The nanobody covered a helical surface on a bacterial PhoU domain-containing protein, where acidic side chains lay among small polar and hydrophobic ones. All structures and binding outcomes here were computed, and none was measured.

Target sequence: MDPVTLETTIKVHLKEIRERLDHAASIARAAQTCAHTGDIEKGVEIALDIEQLIYEVNTLLNAASLVNRISKT

Starting nanobody: QVQLVESGGALVQPGGSLRLSCAASGFTVSSNAVRWYRQAPGKEREWVATIYWFQGRTAYEDSVKGRFTISRDDARNTVYLQMNSLKPEDTAVYYCAKLLYDPATKEVYFSWGQGTQVTVSS

A model of the two together, with the target as the first chain:
Amino acid sequence: MDPVTLETTIKVHLKEIRERLDHAASIARAAQTCAHTGDIEKGVEIALDIEQLIYEVNTLLNAASLVNRISKT
Amino acid sequence: QVQLVESGGALVQPGGSLRLSCAASGFTVSSNAVRWYRQAPGKEREWVATIYWFQGRTAYEDSVKGRFTISRDDARNTVYLQMNSLKPEDTAVYYCAKLLYDPATKEVYFSWGQGTQVTVSS
């Protein structure tokens, strides 16, 4: 695989990881605010939206790791 | 653009059943959580049920557990709320909702449908 293509792919994966973690952090802040105002159940319910983002981050990490291993061969 | 269109609201007698539909566009229900809320006259909008994308996990507000079931049809990109053993207290406008994220402001907010009226009375 072309070295420029491998580098670009890894850069895209890392950007996509960062964007999803930013999104998850925003959800976590909203959930924490709900819990602080006494609405504990709503806070937990909102926080569960983070689960999808964590799954996608893990998938992107695995993909970036694989591409990086390929680039060393 | 995210859109949510509710339908299926009706007038029913106590003990009756209804199925509400939420047709989604601008996102896929198989990869996103979708929620039902309701608003009774003179009250604030309250959470009813959520279906999450991960393994179809669901959650319900206590007063509807065992009576309401949230589900989805990935092929039709639609979420349902099956409501059984309806009570007068279930009378409300029912909304489906999706939590959205604005990367520029780093804020989350709900996108709402226009709602569908459910009335439970003799």

The binder's CDR1 and CDR2 loops faced the target from E45 to Y55, while CDR3 lay along D22 to R29. Numbering is sequential along each chain and follows no antibody scheme. Each trial mutated the baseline, meaning the best binder so far.

## Trial 1: Y52L+L99F+V108L

Binder Y52 hydrogen-bonded to the backbone and side chain of target E45 and rested against L48. L99 grazed target I27, I46 and D49, while V108 lay on S26 and I27. Together, the mutations sharply lowered predicted affinity. The variant had no reliable pose, so contacts could not explain the loss.

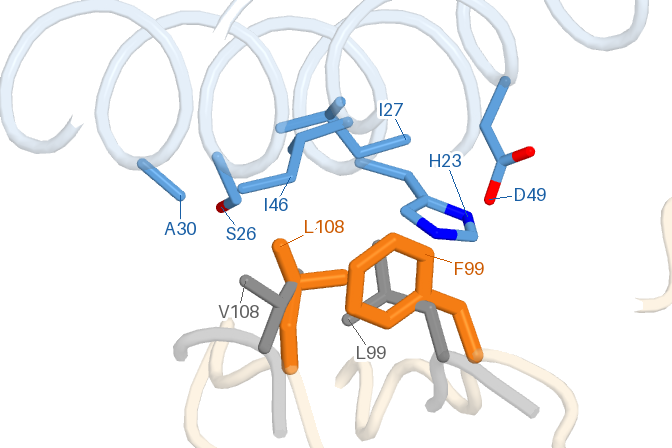
V108L and L99F near target S26, I27 and I46, with old side chains gray, new ones orange and target residues blue. Each close-up shows one of several predicted models, with close polar atoms joined by dashes; the description keeps to bonds found in a majority of the models.

## Trial 2: S31K+A33S+L100V

The backbone of binder S31 hydrogen-bonded to target Q52, A33 skimmed D49 and Q52, and L100 had no lasting contact. Swapping in all three gave a stronger predicted binder, which became the baseline. S33 hydrogen-bonded to target D49, while K31 and V100 had no steady partners. Elsewhere, binder W53, L99 and K106 gained packing against target L53, I27 and D22, respectively. The serine hydroxyl plausibly helped, but its effect was not isolated.

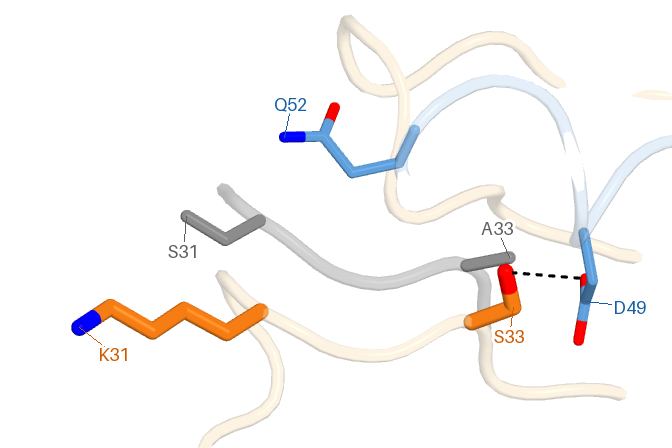
A33S and S31K beside target D49 and Q52.

## Trial 3: Y52F

This mutation removed the hydroxyl from binder Y52, which hydrogen-bonded to target E45. Against the baseline, the variant was predicted to bind more weakly. F52 still met target L48 but lost E45, suggesting that the ring could not do the job without its hydrogen-bonding group.

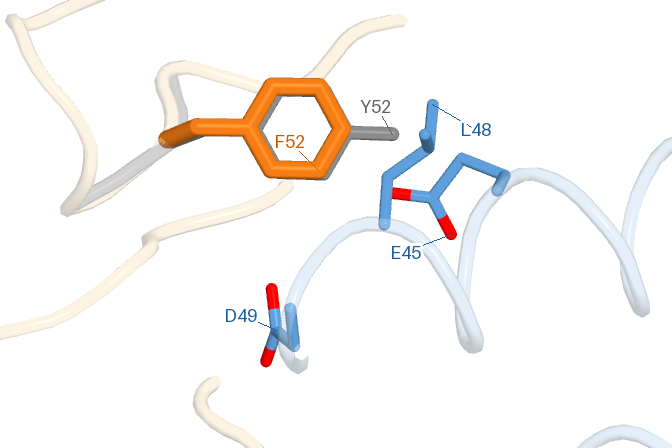
Y52F with target E45, L48 and D49.

## Trial 4: Y52S+F54L+K106I

Binder Y52 held target E45 and L48, and F54 covered E51, Q52 and Y55. K106 formed a salt bridge with target D22 and used its backbone to hydrogen-bond to S26 and R29. The combination was computed to strongly disfavor complex formation. No dependable pose emerged, leaving the cause unresolved.

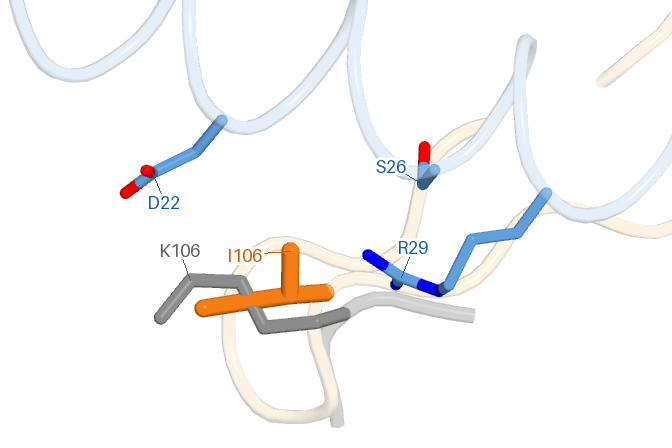
K106I near target D22, S26 and R29.

## Trial 5: Y52T

Threonine replaced the binder tyrosine that spanned target E45 and L48. Modelled affinity fell below the baseline's. T52 kept only L48, although binder W47 gained contact with target E41. Threonine has a hydroxyl too, but was probably too short to bring it to E45.

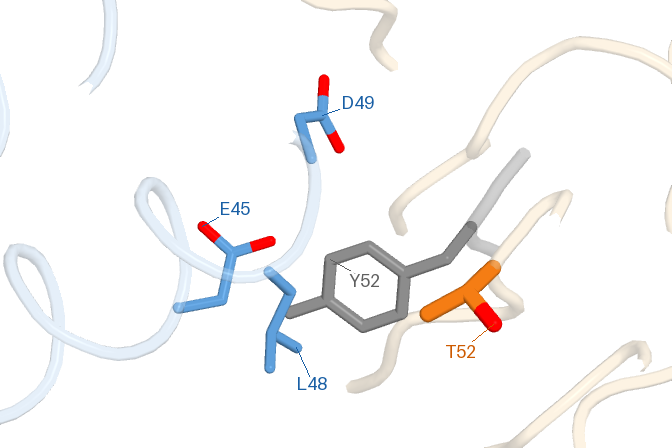
Y52T beside target E45, L48 and D49.

## Trial 6: S33A+Y52W+Q55L

Binder S33 and Y52 hydrogen-bonded to target D49 and E45, respectively, and binder Q55 brushed target Q52. With these swaps, the nanobody ended up a weaker predicted binder. W52 lay against target E45, L48 and D49, but hydrogen-bonded only to D49. A33 hardly reached D49, and L55 had no steady partner. The new bond may not have made up for those lost.

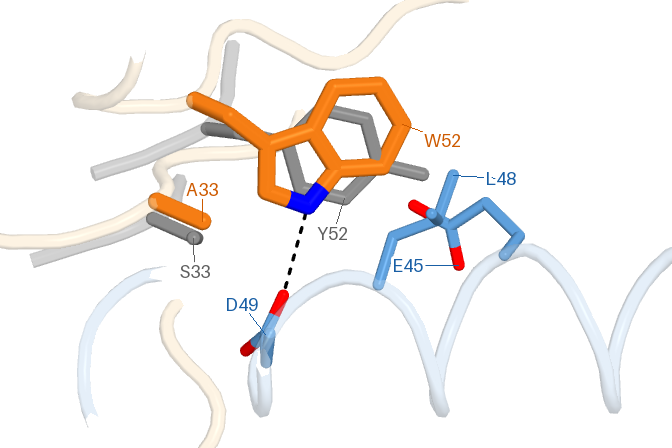
Y52W and S33A with target E45, L48 and D49.

## Trial 7: F54H

Binder F54 rested on target E51, Q52 and Y55. The histidine variant and the baseline were predicted to bind about equally, so phenylalanine stayed. H54 preserved the packing and added hydrogen bonds to E51 and Q52, which perhaps only repaid the cost of taking a polar ring out of water.

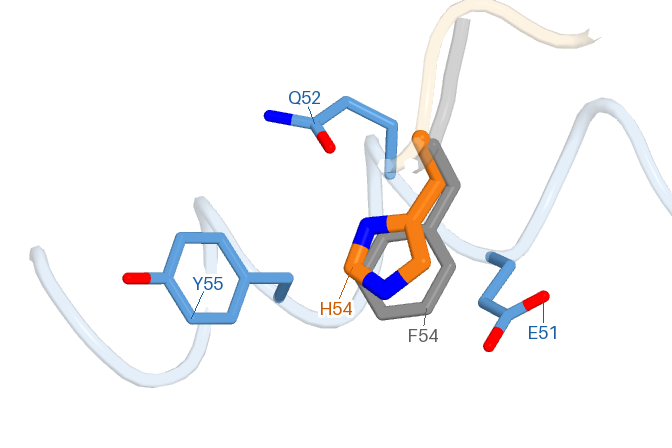
F54H against target E51, Q52 and Y55.

## Trial 8: S33I+F54L+K106R

Binder S33 bonded to target D49, F54 covered the patch around Y55, and K106 paired with D22. The mutations were predicted to heavily disfavor the complex. I33 met D49 without a hydrogen bond, L54 lost steady contact, and R106 kept its salt bridge but approached the positive target R18. Binder Y52 also lost its bonds to E45, so several losses may have added up.

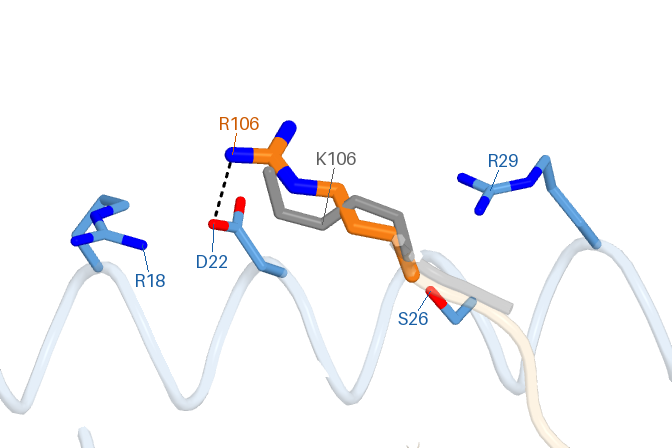
K106R among target R18, D22, S26 and R29.

## Trial 9: Y52N+L99F+Y101A

Binder Y52 engaged target E45 and L48, L99 touched I27, and Y101 lay across D22, H23 and S26. Relative to the baseline, computed affinity dropped steeply. The variant could not be placed with confidence, and no single mutation could be blamed.

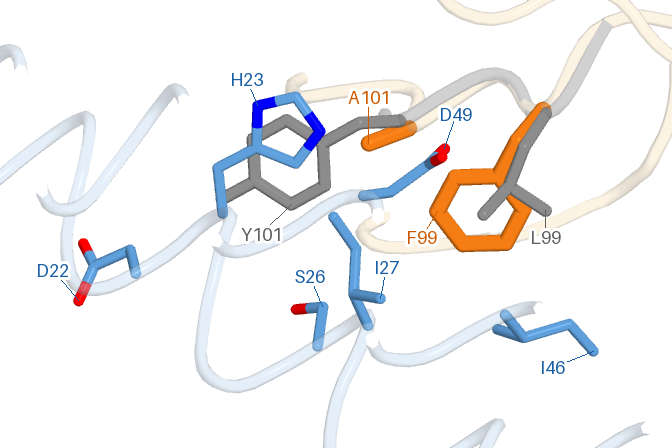
L99F and Y101A, laid onto the earlier design's pose, near target D22, H23, S26 and I27.

## Trial 10: W53T

Binder W53 leaned on target Q52 and L53. Swapping in threonine produced a stronger predicted binder and was carried forward. T53 touched only Q52, and binder L99 lost its packing against target I27. These contacts did not explain the gain, though a smaller side chain may have been easier to accommodate.

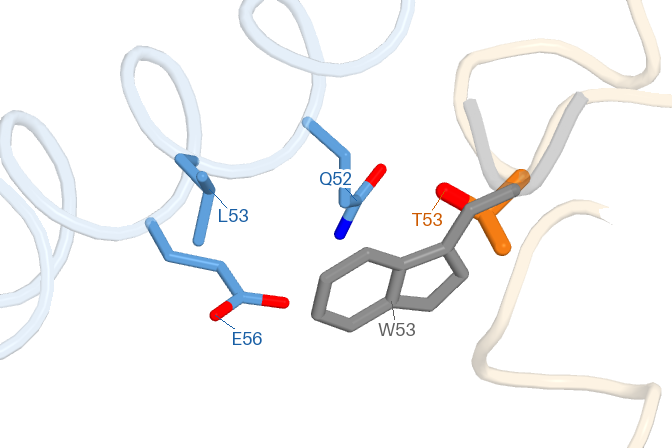
W53T near target Q52, L53 and E56.

## Trial 11: S33R+R35K+R57K

Binder S33 bonded to target D49, R35 bridged E45 and D49, and R57 paired with E51 while touching L48. Set against the baseline, this variant bound far more weakly in the prediction. Both lysines kept the salt bridges, and R33 engaged target D49 and Q52. However, K35 lacked arginine's bond to the E45 backbone, and binder Y52 lost both bonds to E45. Extra positive charge apparently could not replace well-placed hydrogen bonds.

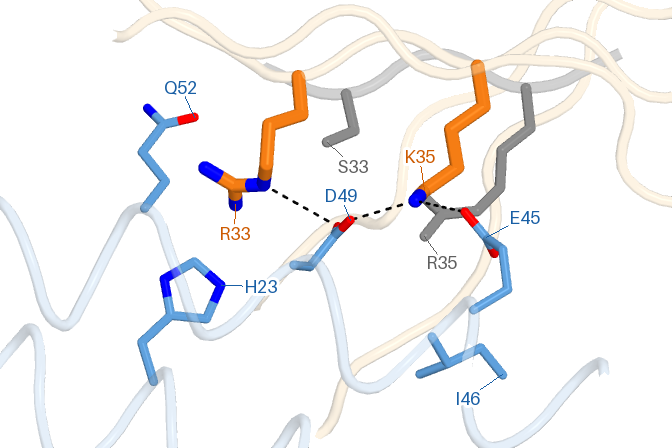
R35K and S33R with target E45, D49 and Q52.

## Trial 12: Y52R

Binder Y52 offered the acidic target E45 a neutral hydroxyl and rested on L48. Arginine was predicted to favor complex formation, and it entered the baseline. R52 retained L48 and the bond to the E45 backbone while adding salt bridges to E45 and D49. Its long stem and charged tip likely served both the hydrophobic and the acidic neighbors. Binder L99 and F110 also settled against target I27 and I46, and the F54 backbone bonded to target Q52.

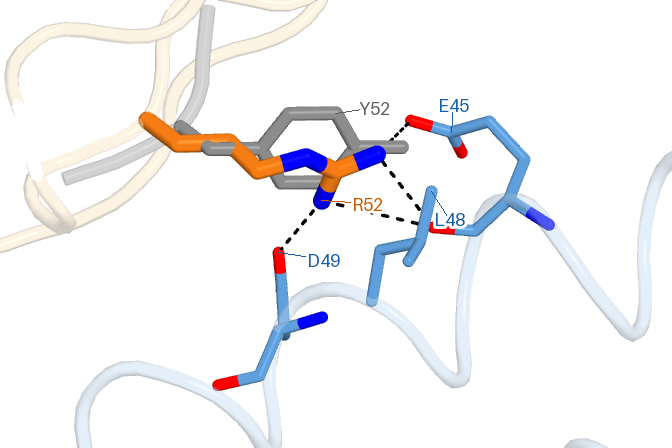
Y52R beside target E45, L48 and D49.

## Trial 13: R35H

Binder R35 formed salt bridges with target E45 and D49 and bonded to the E45 backbone. Histidine greatly lowered the expected affinity. H35 scarcely reached either acid, and binder T50 lost its hydrogen bond to E45. Being shorter and mostly neutral, histidine probably lacked both reach and charge.

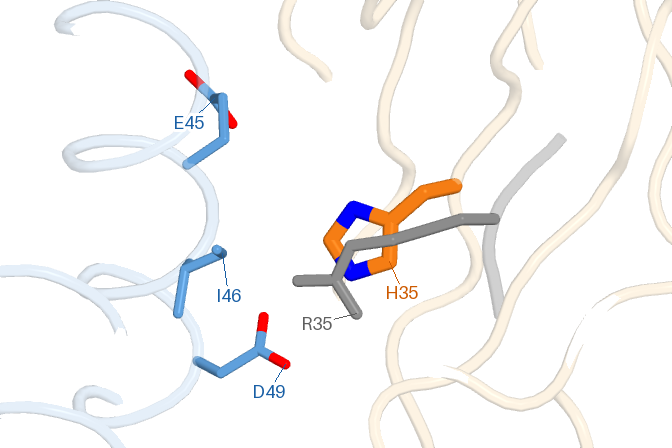
R35H near target E45, I46 and D49.

## Trial 14: Y101K+E107Y+V108T

Binder Y101 covered target D22, H23 and S26, E107 grazed S26, and V108 sat on S26 and I27. The swaps left a much weaker predicted binder. K101 kept only S26, Y107 had no stable contact, and T108 shifted to target A30. Binder L99 also slipped off I27, so thinner CDR3 packing was a plausible cause.

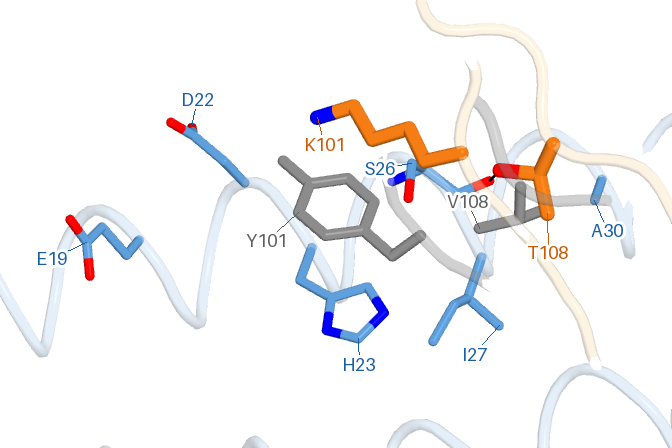
Y101K and V108T along target D22, H23, S26, I27 and A30.

## Trial 15: K106R

Binder K106 paired with target D22 and made backbone hydrogen bonds to S26 and R29. Variant and baseline came out about level in modelled binding, and lysine remained. R106 kept these contacts, though it sat near the like-charged target R18. Either positive side chain seemed adequate, hinting that the loss in trial 8 owed more to its other mutations.

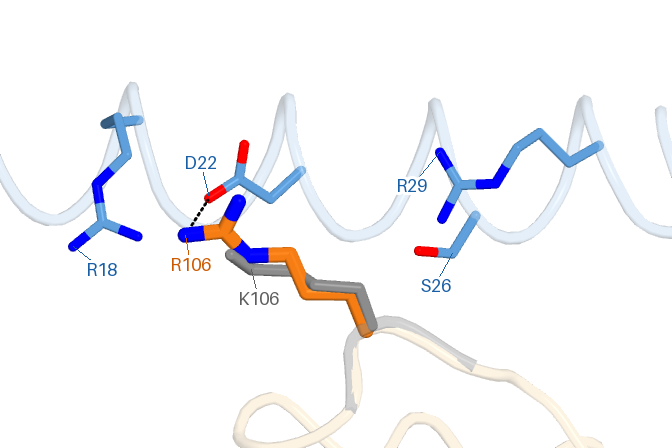
K106R with target R18, D22, S26 and R29.

## Trial 16: S33R

Binder S33 hydrogen-bonded to target D49. Arginine here was predicted to disfavor the complex. R33 formed salt bridges with target E45 and D49 and bonded to the E45 backbone. Meanwhile, binder R35 and R52 lost their bonds to that backbone, and R52 traded its E45 salt bridge for one with target E51. The added arginine appeared to compete for partners that were already taken.

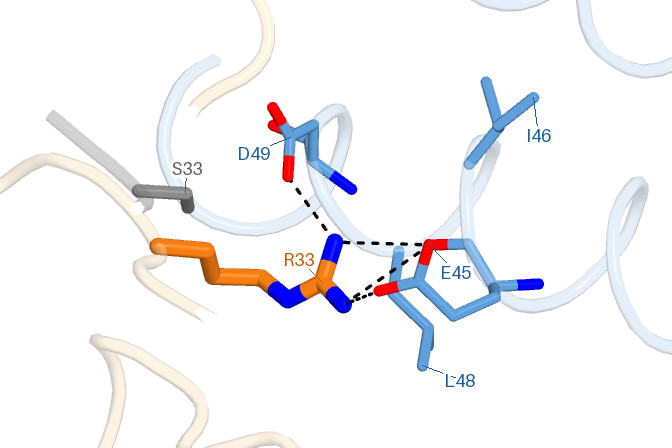
S33R among target E45, L48 and D49.

## Trial 17: T50A+Y101D+E107T

Binder T50 hydrogen-bonded to target E45, Y101 spanned D22, H23 and S26, and E107 skimmed S26. Predicted affinity fell far below the baseline's. A50 and T107 made only glancing contact, D101 kept just H23, and binder K106 lost its salt bridge to target D22. Repulsion between D101 and D22 may have compounded the looser hold on E45.

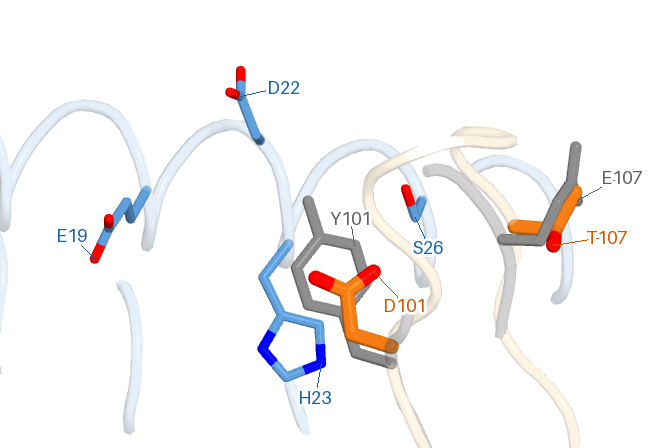
Y101D and E107T near target D22, H23 and S26.

## Trial 18: R52T

Binder R52 bridged target E45 and D49 and lay against L48. With threonine swapped in, the nanobody was predicted to be far weaker. T52 retained only L48, as in trial 5, again suggesting that this position needed to reach the acids.

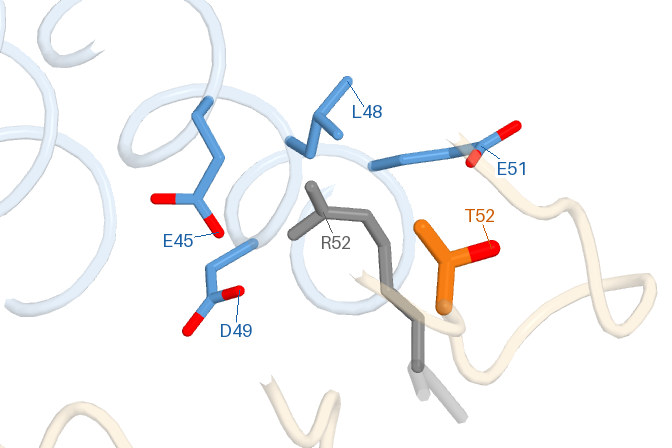
R52T with target E45, L48, D49 and E51.

## Trial 19: R35T+L99N+Y101N

Binder R35 held target E45 and D49, L99 touched I27, and Y101 covered D22, H23 and S26. These mutations were computed to strongly disfavor complex formation. Removing charge and packing together was a possible cause, but there was no trustworthy pose to confirm it.

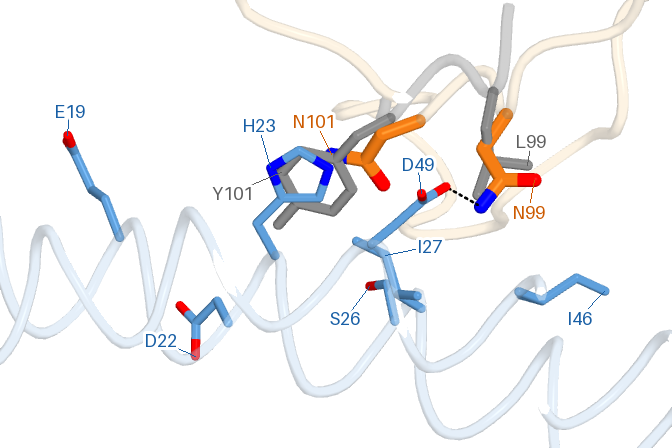
Y101N and L99N near target D22, H23, S26 and I27.

## The resulting design

The best design came from trial 12 and carried S31K+A33S+Y52R+W53T+L100V. It ranked far above the start in predicted binding, with a confidently modelled interface.

Final nanobody: QVQLVESGGALVQPGGSLRLSCAASGFTVSKNSVRWYRQAPGKEREWVATIRTFQGRTAYEDSVKGRFTISRDDARNTVYLQMNSLKPEDTAVYYCAKLVYDPATKEVYFSWGQGTQVTVSS

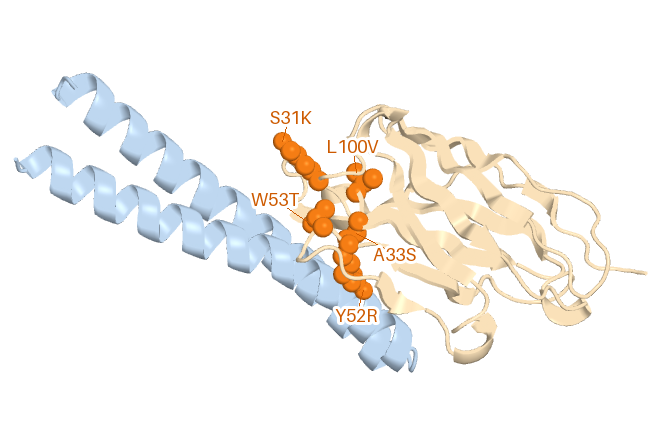
The whole final complex, with the target pale blue, the binder pale orange and side chains that differ from the start as orange spheres.

Above all, the predictions favored long, positive hydrogen-bond donors facing target E45 and D49. Binder R35 and R52 filled that role, supported by the small hydroxyl-bearing S33 and T50, while R57 paired with target E51. Threonine was preferred to tryptophan at binder position 53, either phenylalanine or histidine served at 54, and either lysine or arginine served at 106, opposite target D22. Hydrophobic or aromatic side chains at binder 99, 101 and 108 seemed to suit the target surface from D22 to I27, although these were only changed in combinations.

The predictions argued against shortening binder residues 35 or 52, crowding them with another arginine at 33, or stripping away CDR3 packing. They favored added charge when it preserved the hydrogen bonds to the backbone of target E45.